Fitting a nanobody to a LytR/AlgR family response regulator

The site on this LytR/AlgR family response regulator from Actinomycetes posed a problem of mixed chemistry. Its helices and loops set greasy leucines and a phenylalanine among arginines and glutamates, and covering hydrophobic surface can come at the price of stripping water from nearby charges. All structures and rankings here were computed, and no binding was tested experimentally.

Target sequence: MNAAVDYPQTAPASLRVLAVDDEPPALDELAFLLRADPRVAKVTTATDATEALRVLRDTDVDAVFLDIRMPGLDGMELARLLARFAKPPAIVFVTAYDDRAAEAFDLGVTDYVRKPVQADRVAESLRRG

Starting nanobody: EVQLVESGGGLVQAGDSLRLSCTASGRTSDLYLDAWFRQAPGKEREFVSVIIAEVGATDYADSVRGRFSISADSAKNTVYLQMNSLKPEDTAVYYCAVAAVPSPSGSIYDPSNYHWGQGTQVTVSS

A model of the two together, with the target as the first chain:
């Protein structure tokens, strides 16, 4: 039974979000802004791509808010892999600058958001198609 | 230590299909990159395809996209490369490769991040 998929869009908070950033203060602020959004039911955090992939393996996630600049597996490479999932989550890049917006659009991510994330931007990024 | 056993290579004609298999043992992490690379005579080893089987994420080199398909059977610790519409330029030794996630450095397309199988020859004649 897949009860989470059947809920109406106007129901109370239902969105499950994964936030990924290797810098704890930035990750904490992003998570705080996301948790304040009335549509978001749960925010899971990860500090690197490995932790993010474990969350995606173990739980259903509707959207991933992903920092581009991370050590190790870079956020653009992670997004490329996520876009190929059988049920891809919405991928939203979050950055202090617009330096890679064109590359992100070529990759086909859902959105490219400048920090700090605002509630209306979260709603727009997570809107069901 | 991860041990890799490849199979499925051979001689086929252009337009044929072939399926390669790679069985892994000795995995110590819960997430791996499982990849195929290939090396034609006189050329450097090049990326073909990668999968993270636990999440179903895949990627392909542009030269094989739409013709090759990577998949996994986690119960058998086996990764497959289905190669359709084979061309003479696909002739190469195909290598199975694995890297634990997290990879400590570098691109997932970089051969230096992987442990390697011994390779299996694929020859495509016209």
């Amino acid at each position: 039974m897949n009860a989470a998929v059947d809920y109406p869009q106007t129901a109370p908070a239902s969105l499950r979000v994964l936030a990924v950033d290797d810098e704890p203060p930035a990750l904490d602020e992003l998570a705080f802004l996301l948790r304040a959004d009335p549509r978001v039911a749960k925010v899971t955090t990860a500090t690197d791509a490995t932790e993010a992939l474990r969350v995606l393996r173990d739980t259903d996630v509707d959207a991933v808010f992903l920092d581009i600049r991370m050590p190790g597996l870079d956020g653009m490479e992670l997004a490329r892999l996520l876009a190929r999932f059988a049920k891809p989550p919405a991928i939203v890049f979050v950055t202090a600058y617009d330096d890679r917006a064109a590359e992100a659009f070529d990759l086909g991510v859902t959105d490219y958001v400048r920090k700090p994330v605002q509630a209306d931007r979260v709603a727009e990024s997570l809107r069901r198609g | 230590e991860v041990q890799l056993v490849e199979s499925g290579g051979g001689l086929v004609q252009a337009g044929d299909s072939l399926r390669l298999s790679c069985t892994a043992s000795g995995r110590t992490s819960d997430l791996y990159l499982d990849a195929w690379f290939r090396q034609a005579p006189g050329k450097e080893r090049e990326f073909v395809s990668v999968i993270i089987a636990e999440v179903g994420a895949t990627d392909y080199a542009d030269s094989v996209r739409g013709r090759f398909s990577i998949s996994a059977d986690s119960a058998k610790n086996t990764v497959y490369l289905q190669m359709n519409s084979l061309k003479p330029e696909d002739t190469a030794v195909y290598y199975c490769a694995v890297a634990a996630v997290p990879s400590p450095s570098g691109s997932i397309y970089d051969p230096s991040n992987y442990h390697w199988g011994q390779g299996t020859q694929v020859t495509v004649s016209s």

Numbering runs sequentially along each chain, without an antibody scheme. Every change was made in the nanobody and compared with the parent, meaning the best design up to that point.

The first step was S107K in CDR3. The starting design had no reliable placement on the target, so the serine had no known partners. The variant ranked about the same and was not kept. With lysine, the placement remained uncertain.

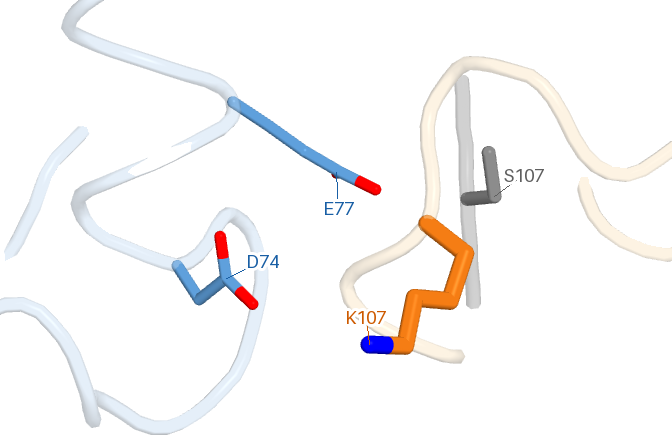
S107K near target D74 and E77, with the old side chain gray, the new one orange and target residues blue. Throughout, dashed lines are the polar contacts of just the one model drawn; some don't hold up in repeat predictions, and the text doesn't count them.

Next came P102G, also in CDR3 and likewise without assignable contacts. This ranked better and became the parent. The nanobody now had a credible pose, with the glycine just grazing target T50. So faint a contact did not explain the gain, though a freer backbone may have suited this version of the loop.

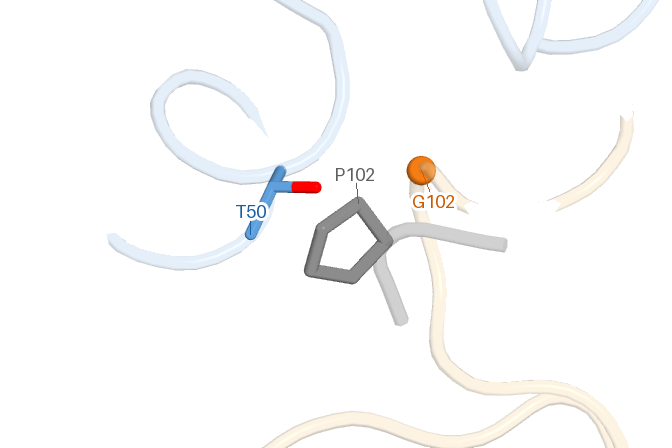
P102G beside target T50.

L31T replaced a CDR1 leucine that lay against target T50, L53 and R54. It ranked far worse, and the pose became unreliable. Threonine is shorter and more polar, and probably could not cover that stretch of helix as leucine had.

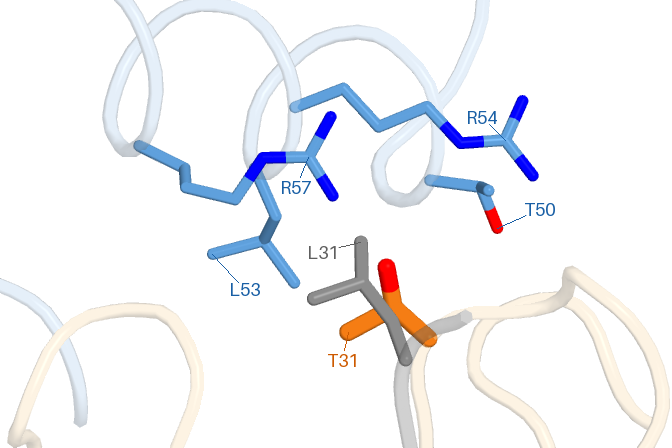
L31T with target T50, L53, R54 and R57.

P104L changed a CDR3 proline that only brushed target G72. The result ranked far better and was carried forward. Leucine reached target L73, a hydrophobic pairing that plausibly anchored the loop. The interface also shifted: nanobody I52 met target L81 and nanobody D59 met target R84. Meanwhile nanobody V55 and A57 left target L53 and L81, respectively, and nanobody V101 lost a backbone hydrogen bond to target T50.

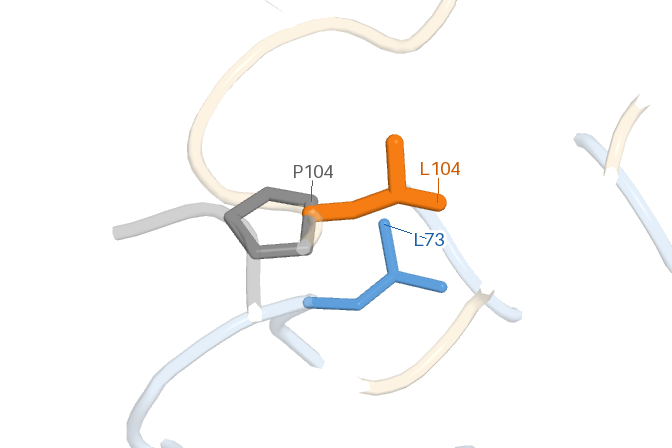
P104L beside target L73.

The following step, L31W, altered the leucine now resting on target L53 and R54. Tryptophan ranked far worse, leaving no dependable pose. Together with the threonine result, this suggested that the spot needed a particular size and shape as well as hydrophobicity.

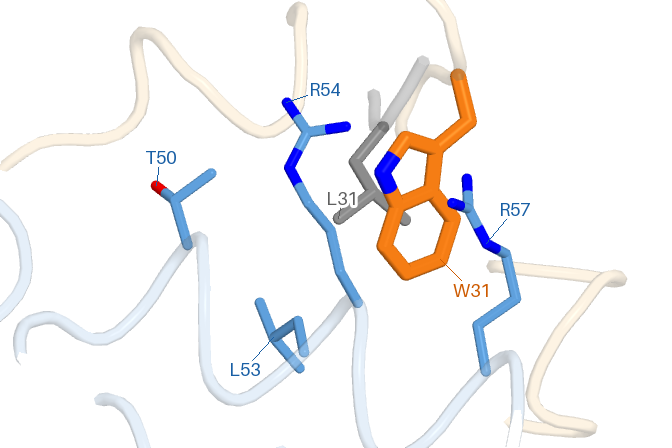
L31W with target T50, L53, R54 and R57.

D30N targeted the neighboring CDR1 aspartate, which leaned on target R54 and formed salt bridges with R54 and R57. The design ranked far worse. Asparagine kept only a glancing contact with R54. Since the two side chains are nearly the same shape, the missing negative charge was the likely cause.

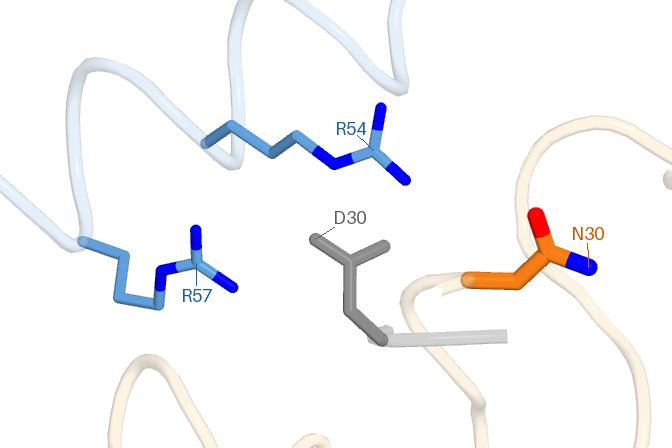
D30N facing target R54 and R57.

In CDR2, A57W enlarged an alanine that sat against target F85. It ranked far worse than the parent. The tryptophan did touch target L81, R84 and F85 and hydrogen-bonded to the L81 backbone, but nanobody V55 lost target F85 and nanobody I108 lost target L81. The large ring apparently made its contacts at the expense of others.

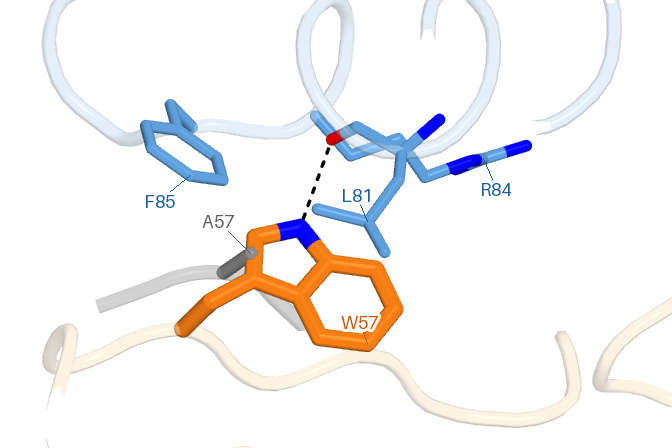
A57W among target L81, R84 and F85.

I52L, G102P and S107K then went in together. In the parent, I52 in CDR2 contacted target L81, while G102 and S107 skimmed target T50 and E77, respectively. The combination ranked better and became the new parent. L52 now lay against target L53, the restored proline sat on T50, and K107 formed a salt bridge with E77, although close to the like charge of target R80. Nanobody I108 gained target L73 and E77, while nanobody L31 lost target R54 and nanobody V101 lost target L53. The lysine may have needed an already seated loop to be useful, but no change could be credited individually.

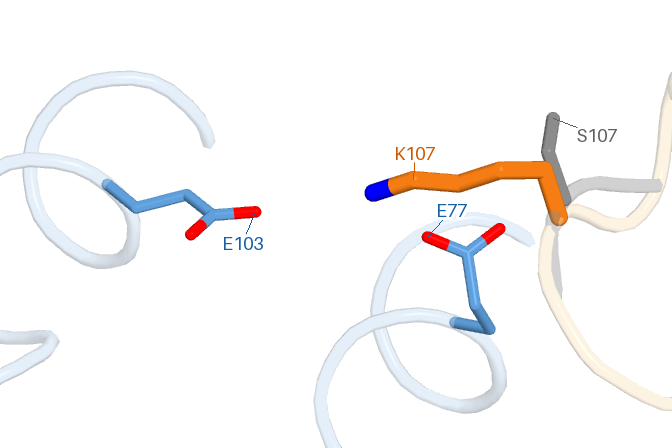
S107K with target E77 and E103.

L31I swapped the leucine, still touching target L53, for its isomer. It ranked worse. Isoleucine also touched L53, so the contacts offered no explanation. Its branching nearer the backbone may have fitted less comfortably.

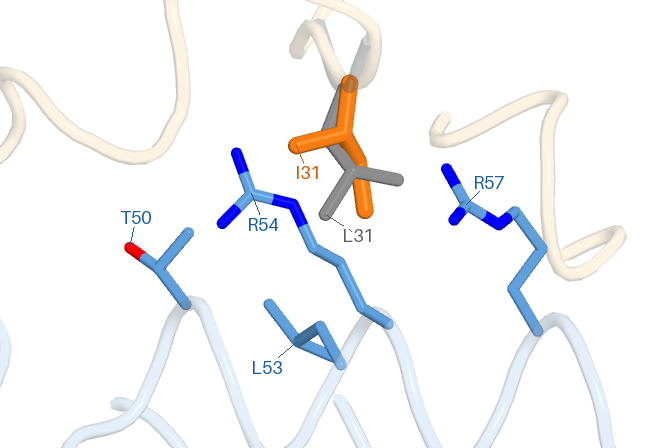
L31I with target T50, L53, R54 and R57.

The next step combined G56V in CDR2 with P102Y and G106H in CDR3. G56 had been in light contact with target R84, F85 and A86, P102 had rested on T50, and G106 had brushed G72, L73 and E77. This set ranked far worse. V56 added nothing, Y102 only grazed T50, and H106 lost touch with L73. Nanobody V101 regained target L53, but nanobody D30 and S105 no longer lay against target R54 and G72, respectively. The extra bulk may have disturbed the loops, though the blame could not be divided.

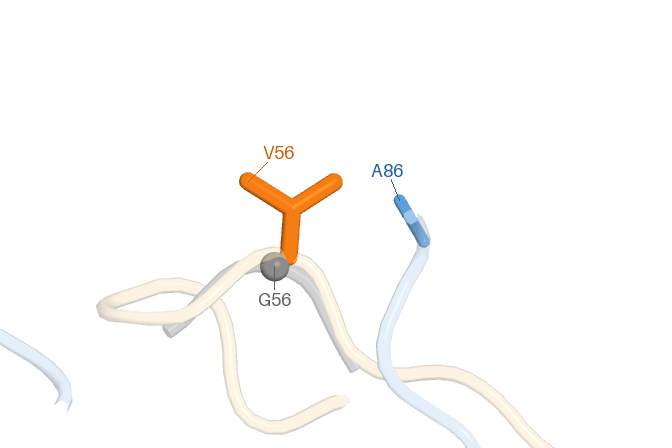
G56V beside target A86.

A57L, P102G and K107S changed an alanine against target R84 and F85, the proline on T50 and the lysine paired with E77. Together they ranked far worse. L57 added target L81, but G102 and S107 made only faint contacts and the E77 salt bridge vanished. Among other shifts, nanobody G56 gained a backbone hydrogen bond with target A86, while nanobody L52 left target L53 and nanobody I108 left target L73. Crowding at position 57, the lost charge pair or a looser CDR3 could each have contributed.

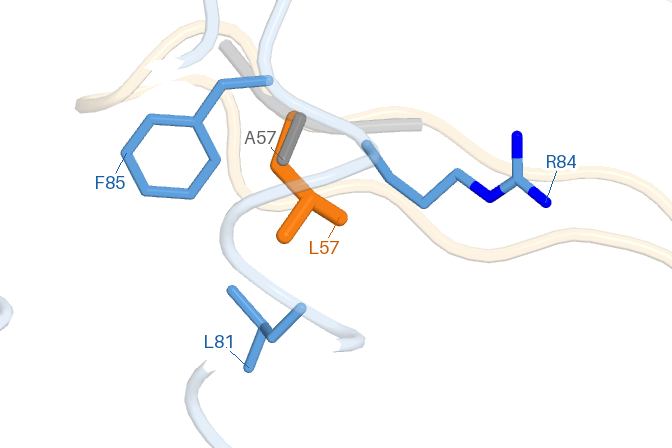
A57L among target L81, R84 and F85.

D59F replaced a CDR2 aspartate that both lay against target R84 and formed a salt bridge with it. The variant ranked worse. Phenylalanine still touched R84 but could not pair with its charge, and nanobody I108 slipped off target L73 and E77.

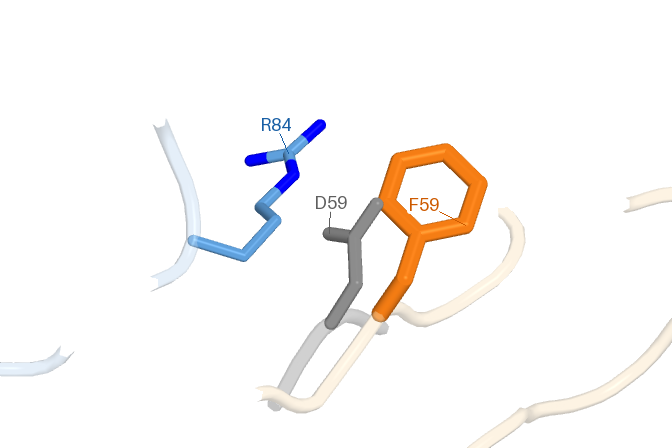
D59F beside target R84.

D59Y tried tyrosine in place of the same R84-bound aspartate. It too ranked worse. The ring contacted R84, and this time nothing was lost elsewhere, which pointed to the missing salt bridge as the cost common to both aromatics.

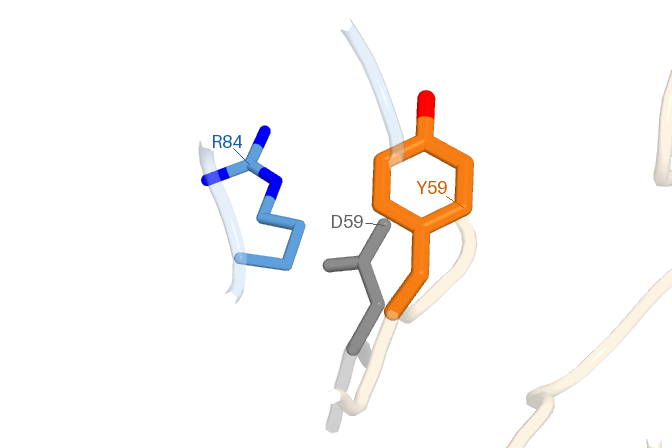
D59Y beside target R84.

G56F, D59M and L104T came as a group, changing the glycine near target R84, F85 and A86, the aspartate paired with R84 and the leucine on L73. The ranking was far worse, and the nanobody could no longer be placed reliably. Giving up a salt bridge and a hydrophobic anchor at once was a plausible cause, though the new phenylalanine might also have interfered.

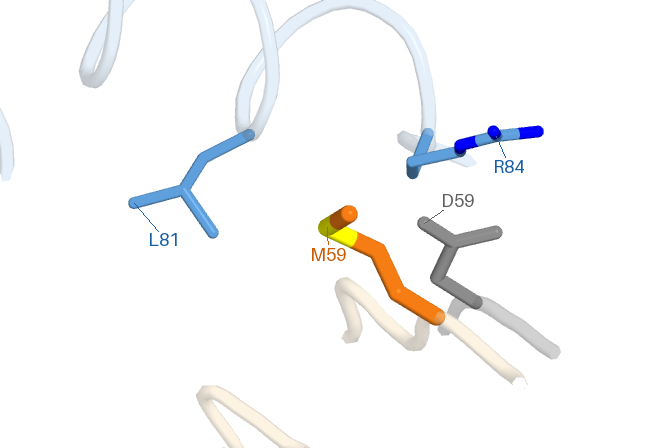
D59M with target L81 and R84.

Another step joined D30W, V55L and V101Y. D30 had paired with target R54 and R57, V55 in CDR2 had touched R57 and F85, and V101 in CDR3 had touched T50. The design ranked far worse and had no trustworthy pose. Losing the charge at position 30 might have sufficed, judging from D30N, so little could be concluded about the other changes.

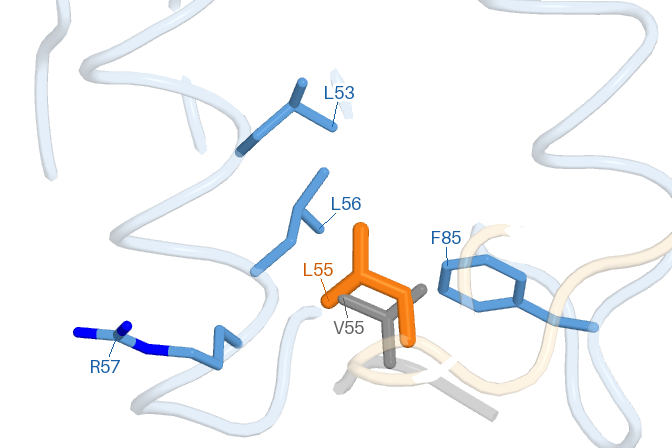
V55L with target L53, L56, R57 and F85.

A57N, G106I and K107Y replaced the alanine against target R84 and F85, the glycine skimming G72, L73 and E77, and the lysine bridged to E77. This variant ranked far worse, with its placement unresolved. It enlarged two small residues and removed a charge, and those possible costs could not be separated.

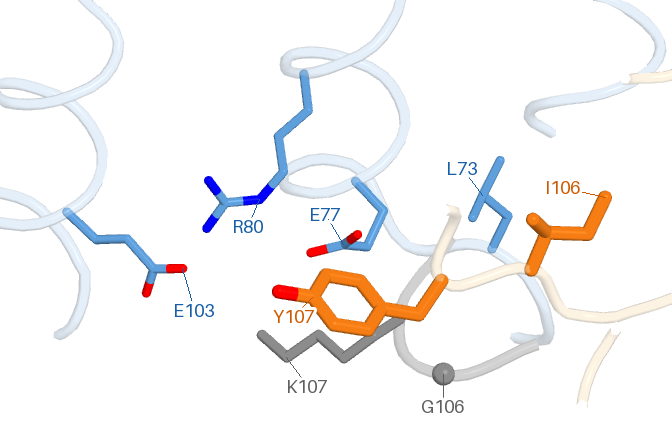
K107Y and G106I laid onto the earlier design's pose, with target L73, E77, R80 and E103.

The best design overall came from the I52L, G102P and S107K step. It differed from the start by I52L, P104L and S107K, ranked far better, and had a confidently predicted interface.

Final nanobody: EVQLVESGGGLVQAGDSLRLSCTASGRTSDLYLDAWFRQAPGKEREFVSVILAEVGATDYADSVRGRFSISADSAKNTVYLQMNSLKPEDTAVYYCAVAAVPSLSGKIYDPSNYHWGQGTQVTVSS

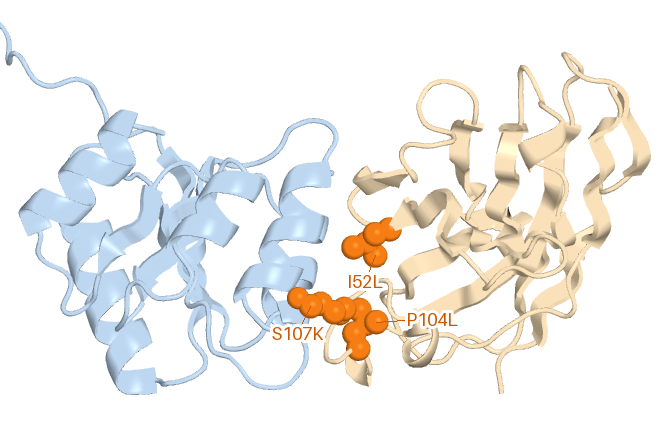
The final complex, with the target pale blue, the nanobody pale orange and side chains differing from the start as orange spheres.

For this target, the predictions favored aliphatic side chains on the exposed leucines, flanked by matching charges. On the nanobody, that meant leucine at 31 against target L53, leucine at 104 against target L73, and aspartates at 30, for target R54 and R57, and at 59, for target R84. Lysine at 107 for target E77, leucine at 52 and proline at 102 were supported only as a group. Nanobody V55, V101 and I108 added hydrophobic contact, and nanobody T58 made a backbone hydrogen bond with target R84, though none was tested alone. The predictions argued against neutralizing either aspartate, reshaping L31 or putting bulk at 57. Enlarging the glycines at 56 and 106 also looked unpromising, but was tried only alongside other changes.